# Substitutions in a minibinder against an integrase catalytic domain

The target is an integrase catalytic domain-containing protein from Aerococcaceae, possibly one domain of a longer chain.

Target sequence: MDFDFGEVKLEIAGKVRTYHLAVFASPASDFYWAYLYTNQKQDVFQEAHVQFFEMVGGVYQEVVYDNMRNVVTRFIGRSEKELNESLIKLSLYYGFEINVTNCFSGHEKGTVEGRVKHIRRQCFSKSYQFSSIEAARDHLTQQLIRLNQKSQIVEEKQYLLTYRPPFELAEMVQCRVNKYSIIQYETNAYSVPDYLVGHTVQLKVYPEYFVVYANHEEVCRHKK

Starting binder sequence: MEMSPEEIIEEFERLMKNFKNRKKALKLLKKVVKTNDAINLQIIERYLKRAEKLIKNGNPKIADKILKAIMEFVLEVLMQN

A model of the two together, with the target as the first chain:
Amino acid sequence: MDFDFGEVKLEIAGKVRTYHLAVFASPASDFYWAYLYTNQKQDVFQEAHVQFFEMVGGVYQEVVYDNMRNVVTRFIGRSEKELNESLIKLSLYYGFEINVTNCFSGHEKGTVEGRVKHIRRQCFSKSYQFSSIEAARDHLTQQLIRLNQKSQIVEEKQYLLTYRPPFELAEMVQCRVNKYSIIQYETNAYSVPDYLVGHTVQLKVYPEYFVVYANHEEVCRHKK
Amino acid sequence: MEMSPEEIIEEFERLMKNFKNRKKALKLLKKVVKTNDAINLQIIERYLKRAEKLIKNGNPKIADKILKAIMEFVLEVLMQN
Repeated sequence: MDFDFGEVKLEIAGKVRTYHLAVFASPASDFYWAYLYTNQKQDVFQEAHVQFFEMVGGVYQEVVYDNMRNVVTRFIGRSEKELNESLIKLSLYYGFEINVTNCFSGHEKGTVEGRVKHIRRQCFSKSYQFSSIEAARDHLTQQLIRLNQKSQIVEEKQYLLTYRPPFELAEMVQCRVNKYSIIQYETNAYSVPDYLVGHTVQLKVYPEYFVVYANHEEVCRHKK
Repeated sequence: MEMSPEEIIEEFERLMKNFKNRKKALKLLKKVVKTNDAINLQIIERYLKRAEKLIKNGNPKIADKILKAIMEFVLEVLMQN
């Protein structure tokens, strides 16, 4: 499965802007999927993967990328690449391998690049004005159903890894429980069960809350 | 010989405090992965090989991101079981 971002100019709610098209394309099945976003920052890059795997109901064993900033944060000497940490975590969670094309393989980007051009021509050349981004997304989704009619996606789905619930980025943090049964996290104090006094607990930190673990078990949760 | 998830986390964090211990931290993770079928996955072994290559080539700080990401995943799996 290949991934890239493309760009498309659309008039949405009377304003012409450049929108970002996340594209997944399978050379093996001729299946492809796309979705519109307002940017291509790291949170959108991650969300595109989550939405795609949910839509197909499975996980591809490998995703192939160009040397984009969402994938490679820096080059190390001549041959090593530092991968984006959030992409490593996404890859570990879903089980797909990250494959990065060589910088000199720009000529060989044709499959995904060709699908970006095809989507622009088939979906947006005559229909480029929408009342909202949701309307543009609905239009794109309907057009993709038509464009994928001859794809071999049904056969390809047999080889996918088992689907997992939508990925949420979480951070693991250790905290020591003080004599008042309190842990400190990011300048705030939170209570934990008294039997944990003097022990170290593990926090699994989500965007809006965290979960406290001791002895492999959840002991409490707190809003941040 | 058998370590609890808490003991594994503590030993990993202790080893990660000193760059001289990165090979030991890698060996710890390899042992944990091999002895736990729920986490002995092809993707994890590929990341372990990548981290080993980075350490051998004098890039232990870059390997730290991979080692920490693997440890977080291992912990999540072990805490569910």

The structures and binding outcomes below were all computed from predicted complexes and interfaces; none has been measured.

## R50H and E72D

The starting design served as the first reference. The mutant carrying R50H and E72D was predicted to bind about as tightly, so the reference stayed as it was. Arg50, on helix 3 of the binder, had hydrogen-bonded to the backbone of the target's Lys81 and packed against its Leu83; His50 only grazed Lys81. On helix 4, Asp72 kept Glu72's salt bridge to the target's Lys89, though it also sat near the target's Glu85, a like charge. The retained acid may have helped to offset the weaker contact at 50.

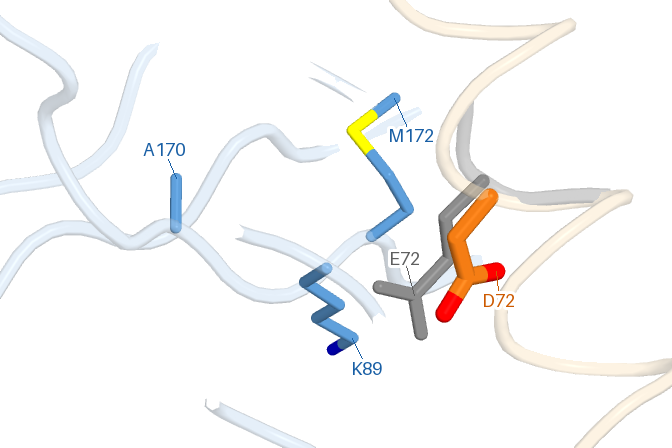
E72D in close-up, with the old side chain gray, the new one orange, and the target's Lys89, Ala170 and Met172 blue. Only one of the repeated predictions is pictured each time, with dashes for its possible hydrogen bonds; some don't hold up in repeat predictions, and the text doesn't count them.

## K53Q, I66Y and E72K

This triple mutant was predicted to bind more weakly than the reference and was set aside. In the reference, the binder's Lys53 (helix 3) formed a salt bridge with the target's Glu80, Ile66 (helix 4) lay at the edge of the target's Ile88, and Glu72 paired with the target's Lys89. The mutant's predicted pose was too uncertain to read its contacts. Charge offers one likely reason: Gln53 could not pair with Glu80, and Lys72 would have faced another lysine.

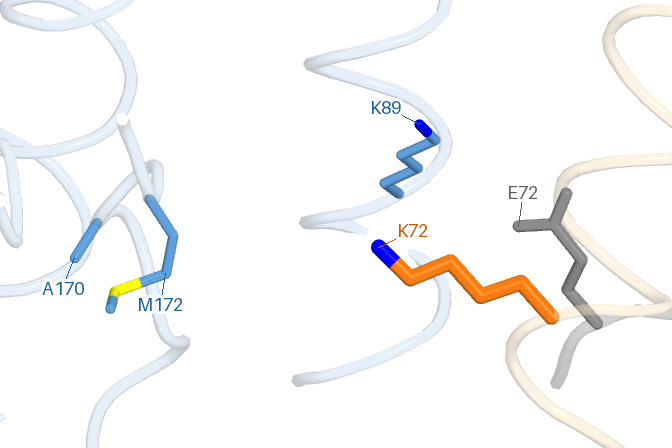
E72K in close-up, with the target's Lys89, Ala170 and Met172.

## I9F and E13M

Together these substitutions were expected to leave affinity essentially unchanged, and neither was kept. Both positions lie on helix 1 of the binder, where Ile9 and Glu13 had made only marginal contact with the target's Gln174, and Ile9 also with Gln202. Phe9 and Met13 made no lasting contact at all. With so little interface there to gain or lose, a level result was unsurprising.

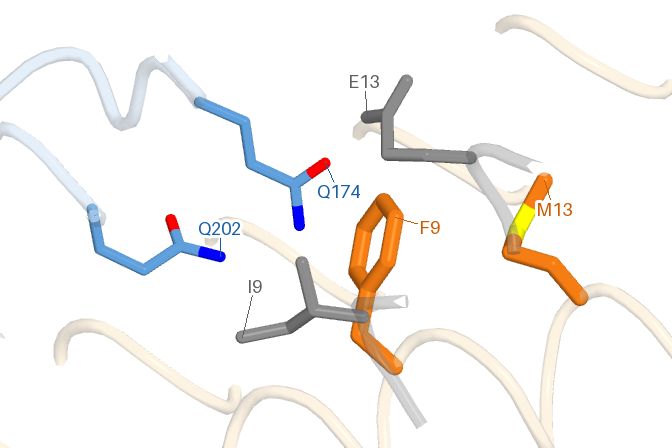
I9F and E13M in close-up, with the target's Gln174 and Gln202.

## Y47F and I62A

This mutant was predicted to bind more tightly and became the reference, carrying both substitutions forward. On helix 3, the binder's Tyr47 had packed on the target's Ile88, Ser91 and Leu92 and hydrogen-bonded to Ser91. Phe47 gave up that bond, kept the packing and added the target's Ile98. On helix 4, Ala62 merely brushed Ile76 and Glu82, where Ile62 had packed, while the binder's Asn59 now reached Ile76. A less polar ring may have suited the greasy surface around 47, but the two substitutions were not tested apart.

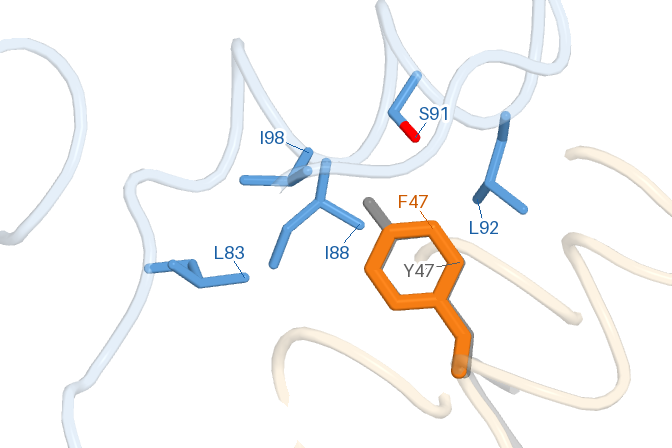
Y47F in close-up, with the target's Leu83, Ile88, Ser91, Leu92 and Ile98.

## E6R, L54V and A69E

Against the new reference, this combination was predicted to destabilize the complex strongly. The reference stood. Glu6 (helix 1) had been peripheral, Leu54 (helix 3) had packed on the target's Glu80, and Ala69 (helix 4) had skirted the target's Ile88, Lys89 and Leu92. No reliable pose emerged for the mutant, so its contacts cannot explain the drop. One suspect is Glu69, which would have put a negative charge close to the target's Glu85.

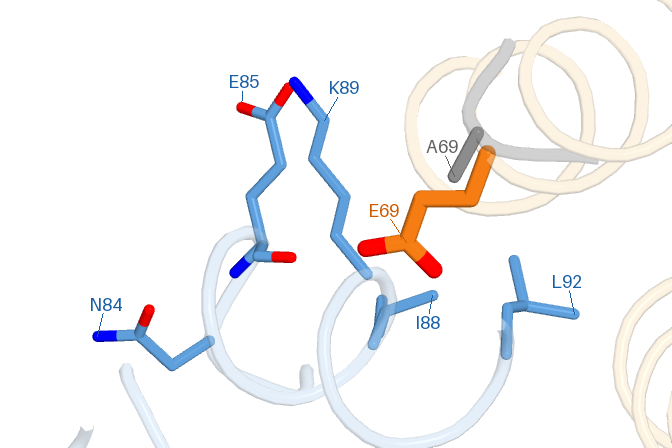
A69E in close-up, the mutant laid onto the earlier design's pose, with the target's Asn84, Glu85, Ile88, Lys89 and Leu92.

## E13F, I43V and A69H

Here the complex was predicted to be stabilized, and all three substitutions passed into the reference. Phe13 still made no steady contact with the target. On helix 3, Val43 packed on the target's Gly95, Phe96 and Glu97, where Ile43 had held only Gly95. On helix 4, His69 hydrogen-bonded to the target's Glu85 and packed on Glu85, Ile88 and Lys89. The salt bridge from the binder's Glu72 to Lys89 was lost. The polar histidine beside an acid plausibly contributed, though the gain belongs to the set.

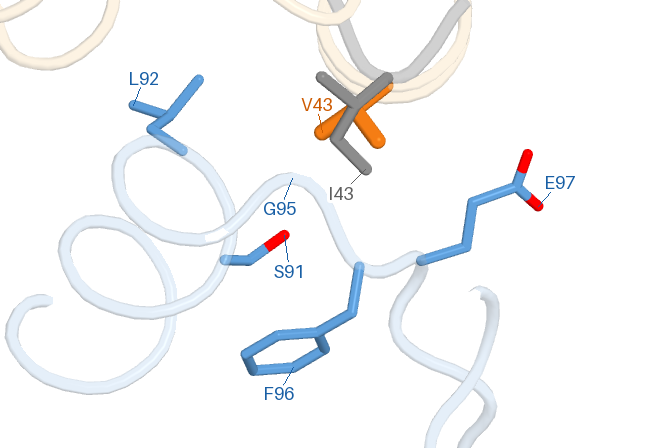
I43V in close-up, with the target's Ser91, Leu92, Gly95, Phe96 and Glu97.

## A38D, R46Y and F47M

All on helix 3, these substitutions were together predicted to weaken binding sharply, and the reference was retained. Ala38 had hydrogen-bonded through its own backbone to the target's Arg164, Arg46 had formed a salt bridge with the target's Glu97, and Phe47 had packed on Ile88, Ser91, Leu92 and Ile98. The mutant had no trustworthy pose. Tyr46 could not replace arginine's positive charge opposite Glu97, which may account for part of the loss.

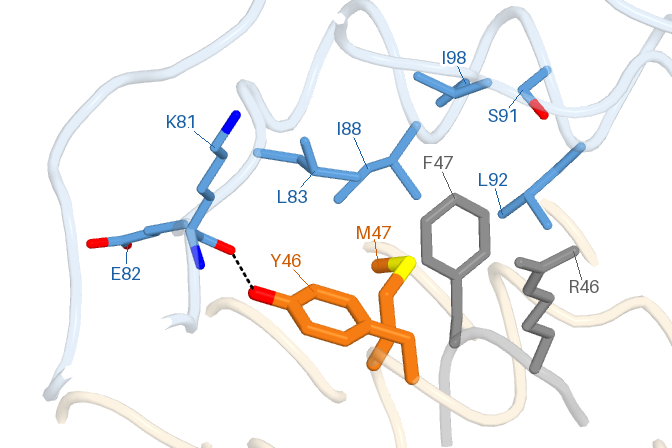
R46Y and F47M in close-up, with the target's Lys81, Glu82, Leu83, Ile88, Ser91, Leu92 and Ile98.

## E6L and A38R

No real change in affinity was expected from this pair, so the reference did not move. Leu6, on helix 1, made no steady contact, and Glu6 had only touched the target's Gln202 in passing. On helix 3, Arg38 lay close to the target's Arg164, where Ala38 had offered a backbone hydrogen bond. Two like charges look unfavorable, yet no penalty was predicted, and the contacts do not say why.

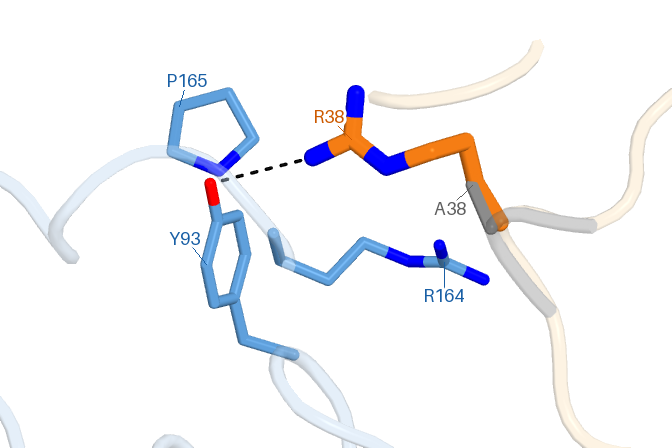
A38R in close-up, with the target's Tyr93, Arg164 and Pro165.

## V43L and K65L

The double mutant was predicted to bind more weakly, and both substitutions were dropped. Leu43 (helix 3) kept Val43's packing on the target's Gly95, Phe96 and Glu97 and added Leu92. Leu65 (helix 4) lost the salt bridge that Lys65 had made with the target's Glu82, packing on Glu85 instead. Swapping a positive charge for a greasy side chain between two acids is a plausible cause.

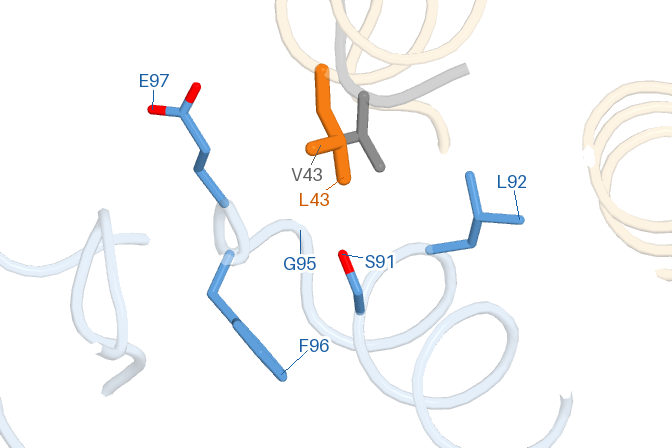
V43L in close-up, with the target's Ser91, Leu92, Gly95, Phe96 and Glu97.

## A38Q and L54I

Affinity was expected to fall steeply with these two helix 3 substitutions, and the reference was unchanged. Gln38 lost the backbone hydrogen bond to the target's Arg164 and found no steady partner. Ile54 packed on the target's Glu80, which Leu54 had only skimmed. Elsewhere, the binder's Asn40 lost its hydrogen bond to the backbone of the target's Gly95, while Gln42 gained one to Glu97. These mixed shifts do not clearly explain so large a drop.

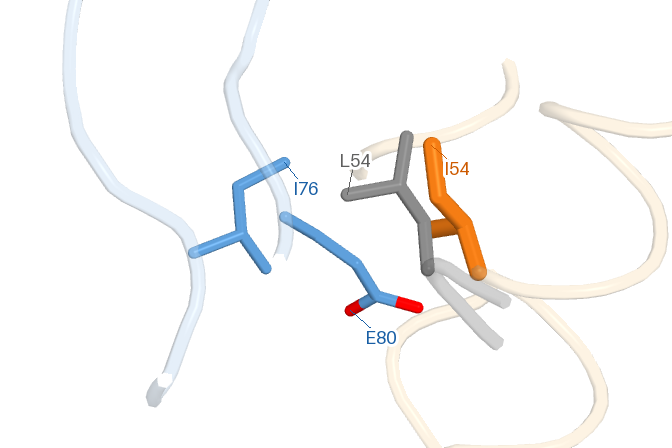
L54I in close-up, with the target's Ile76 and Glu80.

## K65N and F73W

This helix 4 pair was predicted to destabilize the complex severely, leaving the reference in place. Asn65 lost the salt bridge to the target's Glu82 and made only slight contacts. Trp73 still packed on the target's Leu92 but no longer on Tyr93, both of which Phe73 had covered. The lost positive charge at 65 and a ring too bulky for its place at 73 are both possible causes, and the test does not separate them.

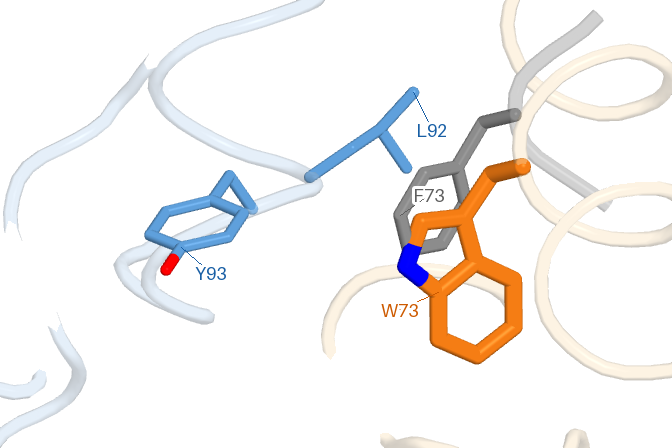
F73W in close-up, with the target's Leu92 and Tyr93.

## I39E and K53R

With both substitutions on helix 3, this mutant was predicted to bind more tightly. It became the reference, with Glu39 and Arg53 carried forward. Ile39 had barely met the target's Arg164. Glu39 packed on Leu161 and Thr162 and hydrogen-bonded to both the backbone and the side chain of Thr162. Arg53 kept Lys53's salt bridge to the target's Glu80. The pose also shifted, bringing the binder's Arg50 into a salt bridge with Glu80 and Asn40 into a hydrogen bond with Arg164. A polar acid probably suited Thr162 better than isoleucine did.

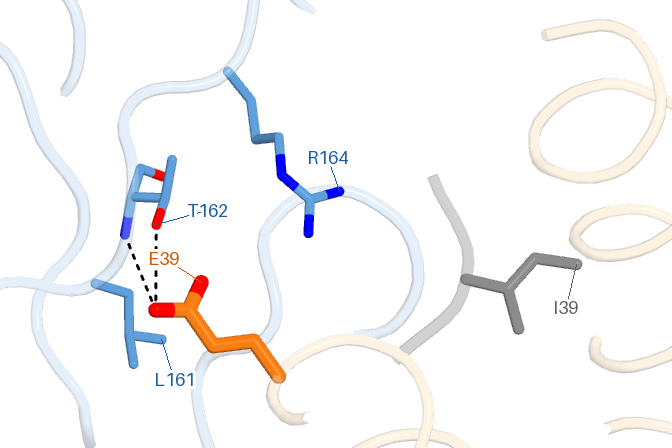
I39E in close-up, the old binder laid onto the new pose, with the target's Leu161, Thr162 and Arg164.

## V43L, R50K and E72S

Set against this reference, the triple mutant was predicted to bind far more weakly and was rejected. Val43 had packed on the target's Leu92 and Gly95; Arg50 had bridged to Glu80, hydrogen-bonded to the backbone of Lys81 and packed on Leu83; Glu72 had grazed Lys89. The mutant's pose could not be trusted, so no contact-based explanation is available. Ser72 did remove a negative charge near Lys89, one possible contributor.

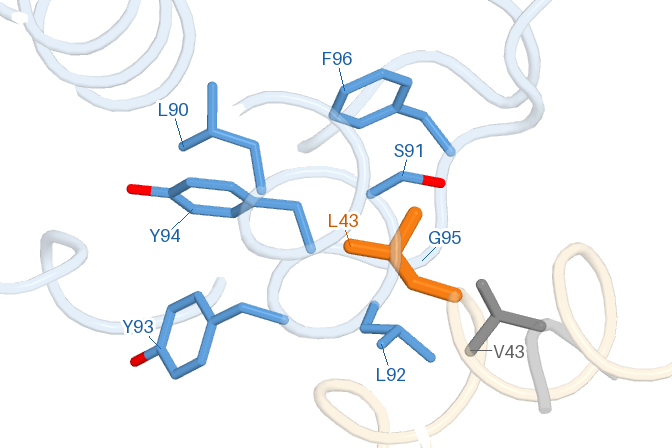
V43L in close-up, the mutant laid onto the earlier design's pose, with the target's Leu90 to Phe96.

## I70V and E72N

These helix 4 substitutions were jointly expected to reduce affinity, and the reference held. Val70 still packed on the target's Leu92, as Ile70 had. Asn72 left the neighborhood of Lys89 for a faint touch on Met172, and the binder's Val77 lost its packing on the target's Tyr93. Loss of the acid near Lys89 may have mattered.

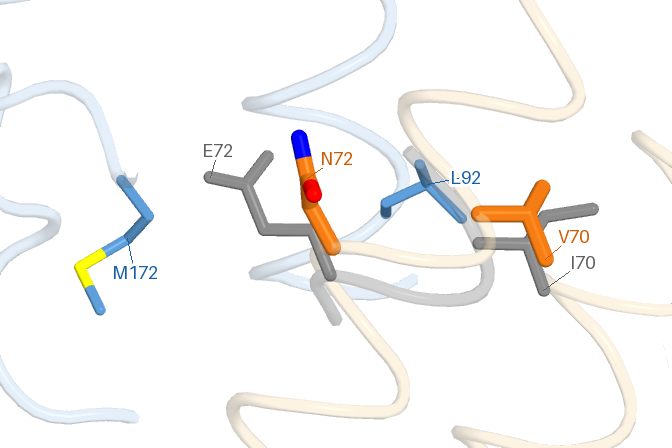
I70V and E72N in close-up, the old binder laid onto the new pose, with the target's Leu92 and Met172.

## N40M and F73V

A large loss of affinity was predicted for this mutant, and neither substitution was adopted. Met40 (helix 3) gave up Asn40's hydrogen bond to the target's Arg164. Val73 (helix 4) still packed on Leu92 and Tyr93 and added Lys89. The binder's Glu39 also lost its contacts with Thr162. Replacing polar Asn40 with a greasy side chain beside Arg164 is the simplest partial explanation.

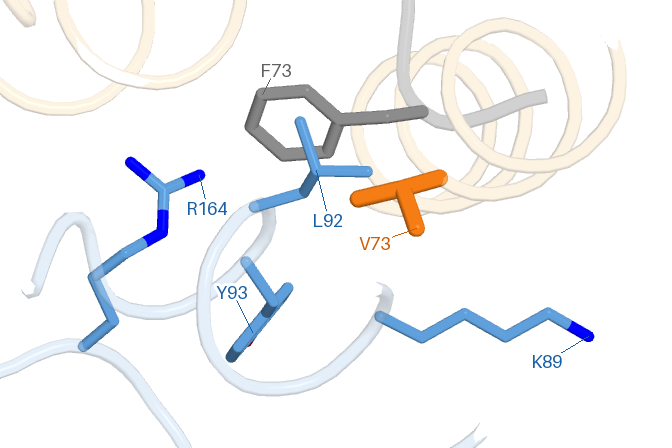
F73V in close-up, with the target's Lys89, Leu92, Tyr93 and Arg164.

## E6D and R50K

This pair, too, was predicted to destabilize the complex greatly, so the reference remained. Asp6 (helix 1) gained packing and a hydrogen bond to the backbone of the target's Asn215. Lys50 (helix 3) preserved every contact listed for Arg50: the salt bridge to Glu80, the bond to Lys81's backbone and the packing on Leu83. Glu39 no longer packed on Thr162, nor Val77 on Tyr93, but these contacts do not account for the size of the drop.

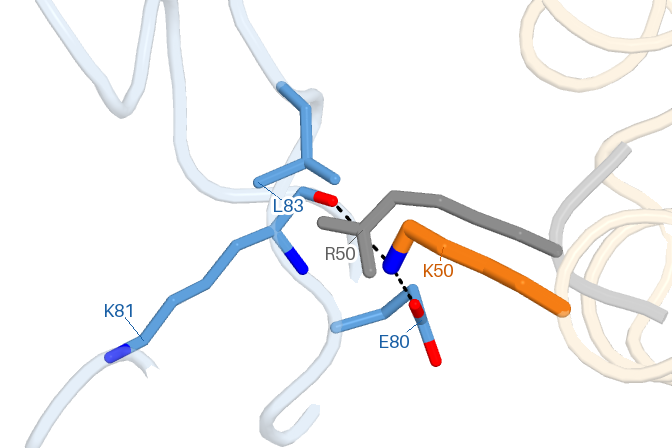
R50K in close-up, the old binder laid onto the new pose, with the target's Glu80, Lys81 and Leu83.

## N59H and A62V

The mutant was predicted to bind more weakly, and the reference kept Asn59 and Ala62. His59, in the loop before helix 4, packed on the target's Ile76 just as Asn59 had. Val62, on helix 4, packed on Ile76 and Glu82, which Ala62 had only grazed, while Lys65 lost its packing on Glu85. More contact did not bring a better prediction; the extra bulk at 62 may have crowded its surroundings.

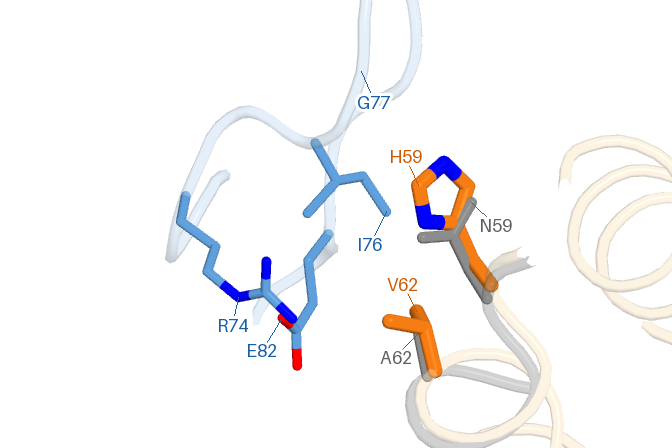
N59H and A62V in close-up, with the target's Arg74, Ile76, Gly77 and Glu82.

## Q42P and E72N

Reduced affinity was expected here as well, and the reference was not replaced. Pro42 (helix 3), like Gln42, made no steady contact with the target. Asn72 (helix 4) packed on Met172 instead of grazing Lys89. Asn40 gained hydrogen bonds to the backbone of Leu92 and Tyr93, but Glu39 lost those to Thr162. Proline tends to disrupt helices, which may have disturbed this stretch.

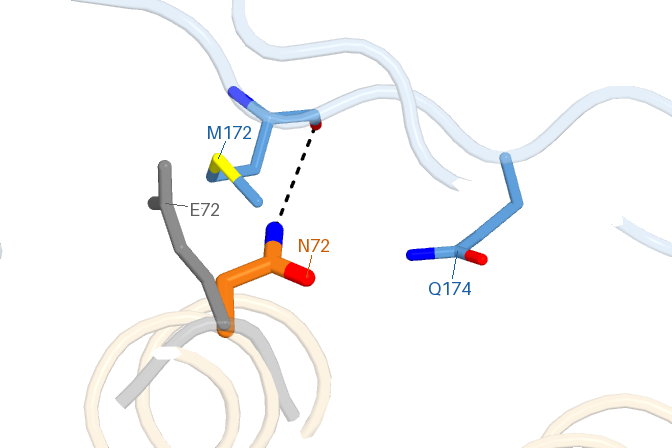
E72N in close-up, the old binder laid onto the new pose, with the target's Met172 and Gln174.

## The final design

The best design was the I39E and K53R mutant, which also carried Y47F, I62A, E13F, I43V and A69H. It was predicted to bind far more tightly than the starting design, with a confidently modelled interface.

Final binder sequence: MEMSPEEIIEEFFRLMKNFKNRKKALKLLKKVVKTNDAENLQVIERFLKRAERLIKNGNPKAADKILKHIMEFVLEVLMQN

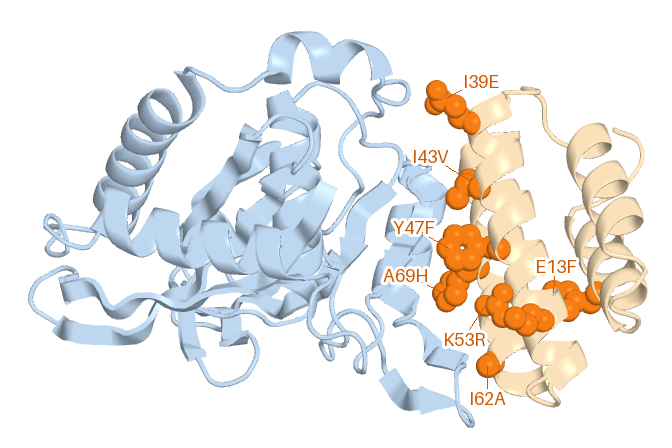
The whole final complex, with the target pale blue, the binder pale orange, and the side chains that differ from the start as orange spheres.

## What this target wants from a binder

The predictions favored a binder whose helices 3 and 4 carry the interface, matching greasy patches with greasy side chains and acids with positive charge. Because every mutant combined substitutions, these lessons are tentative.

Around the target's Ile88, Leu92 and Ile98, they favored Phe47; methionine there came with a large loss. Phe73 looked best left alone, since mutants with tryptophan or valine both fell sharply. Val43 appeared in a gain, and leucine only in losses. Ala62 fared better than bulkier choices, even though it touched less.

The target's acids called for basic partners: Arg46 for Glu97, Arg50 and Arg53 for Glu80, and Lys65 for Glu82. Position 50 carried a caveat: histidine was tolerated in the starting design, whereas lysine appeared in two large losses despite its matching charge. His69 suited Glu85, where a glutamate was a poor prospect.

At the edge, Glu39 suited Thr162 and Asn40 suited Arg164. An acid at 72, near Lys89, also seemed worth keeping: aspartate held level, while mutants with lysine, serine or asparagine were all predicted to be weaker. Helix 1 offered little clear leverage.

Above all, the predictions warned against judging by contact alone, because several mutants kept or gained contacts and were still expected to bind more weakly.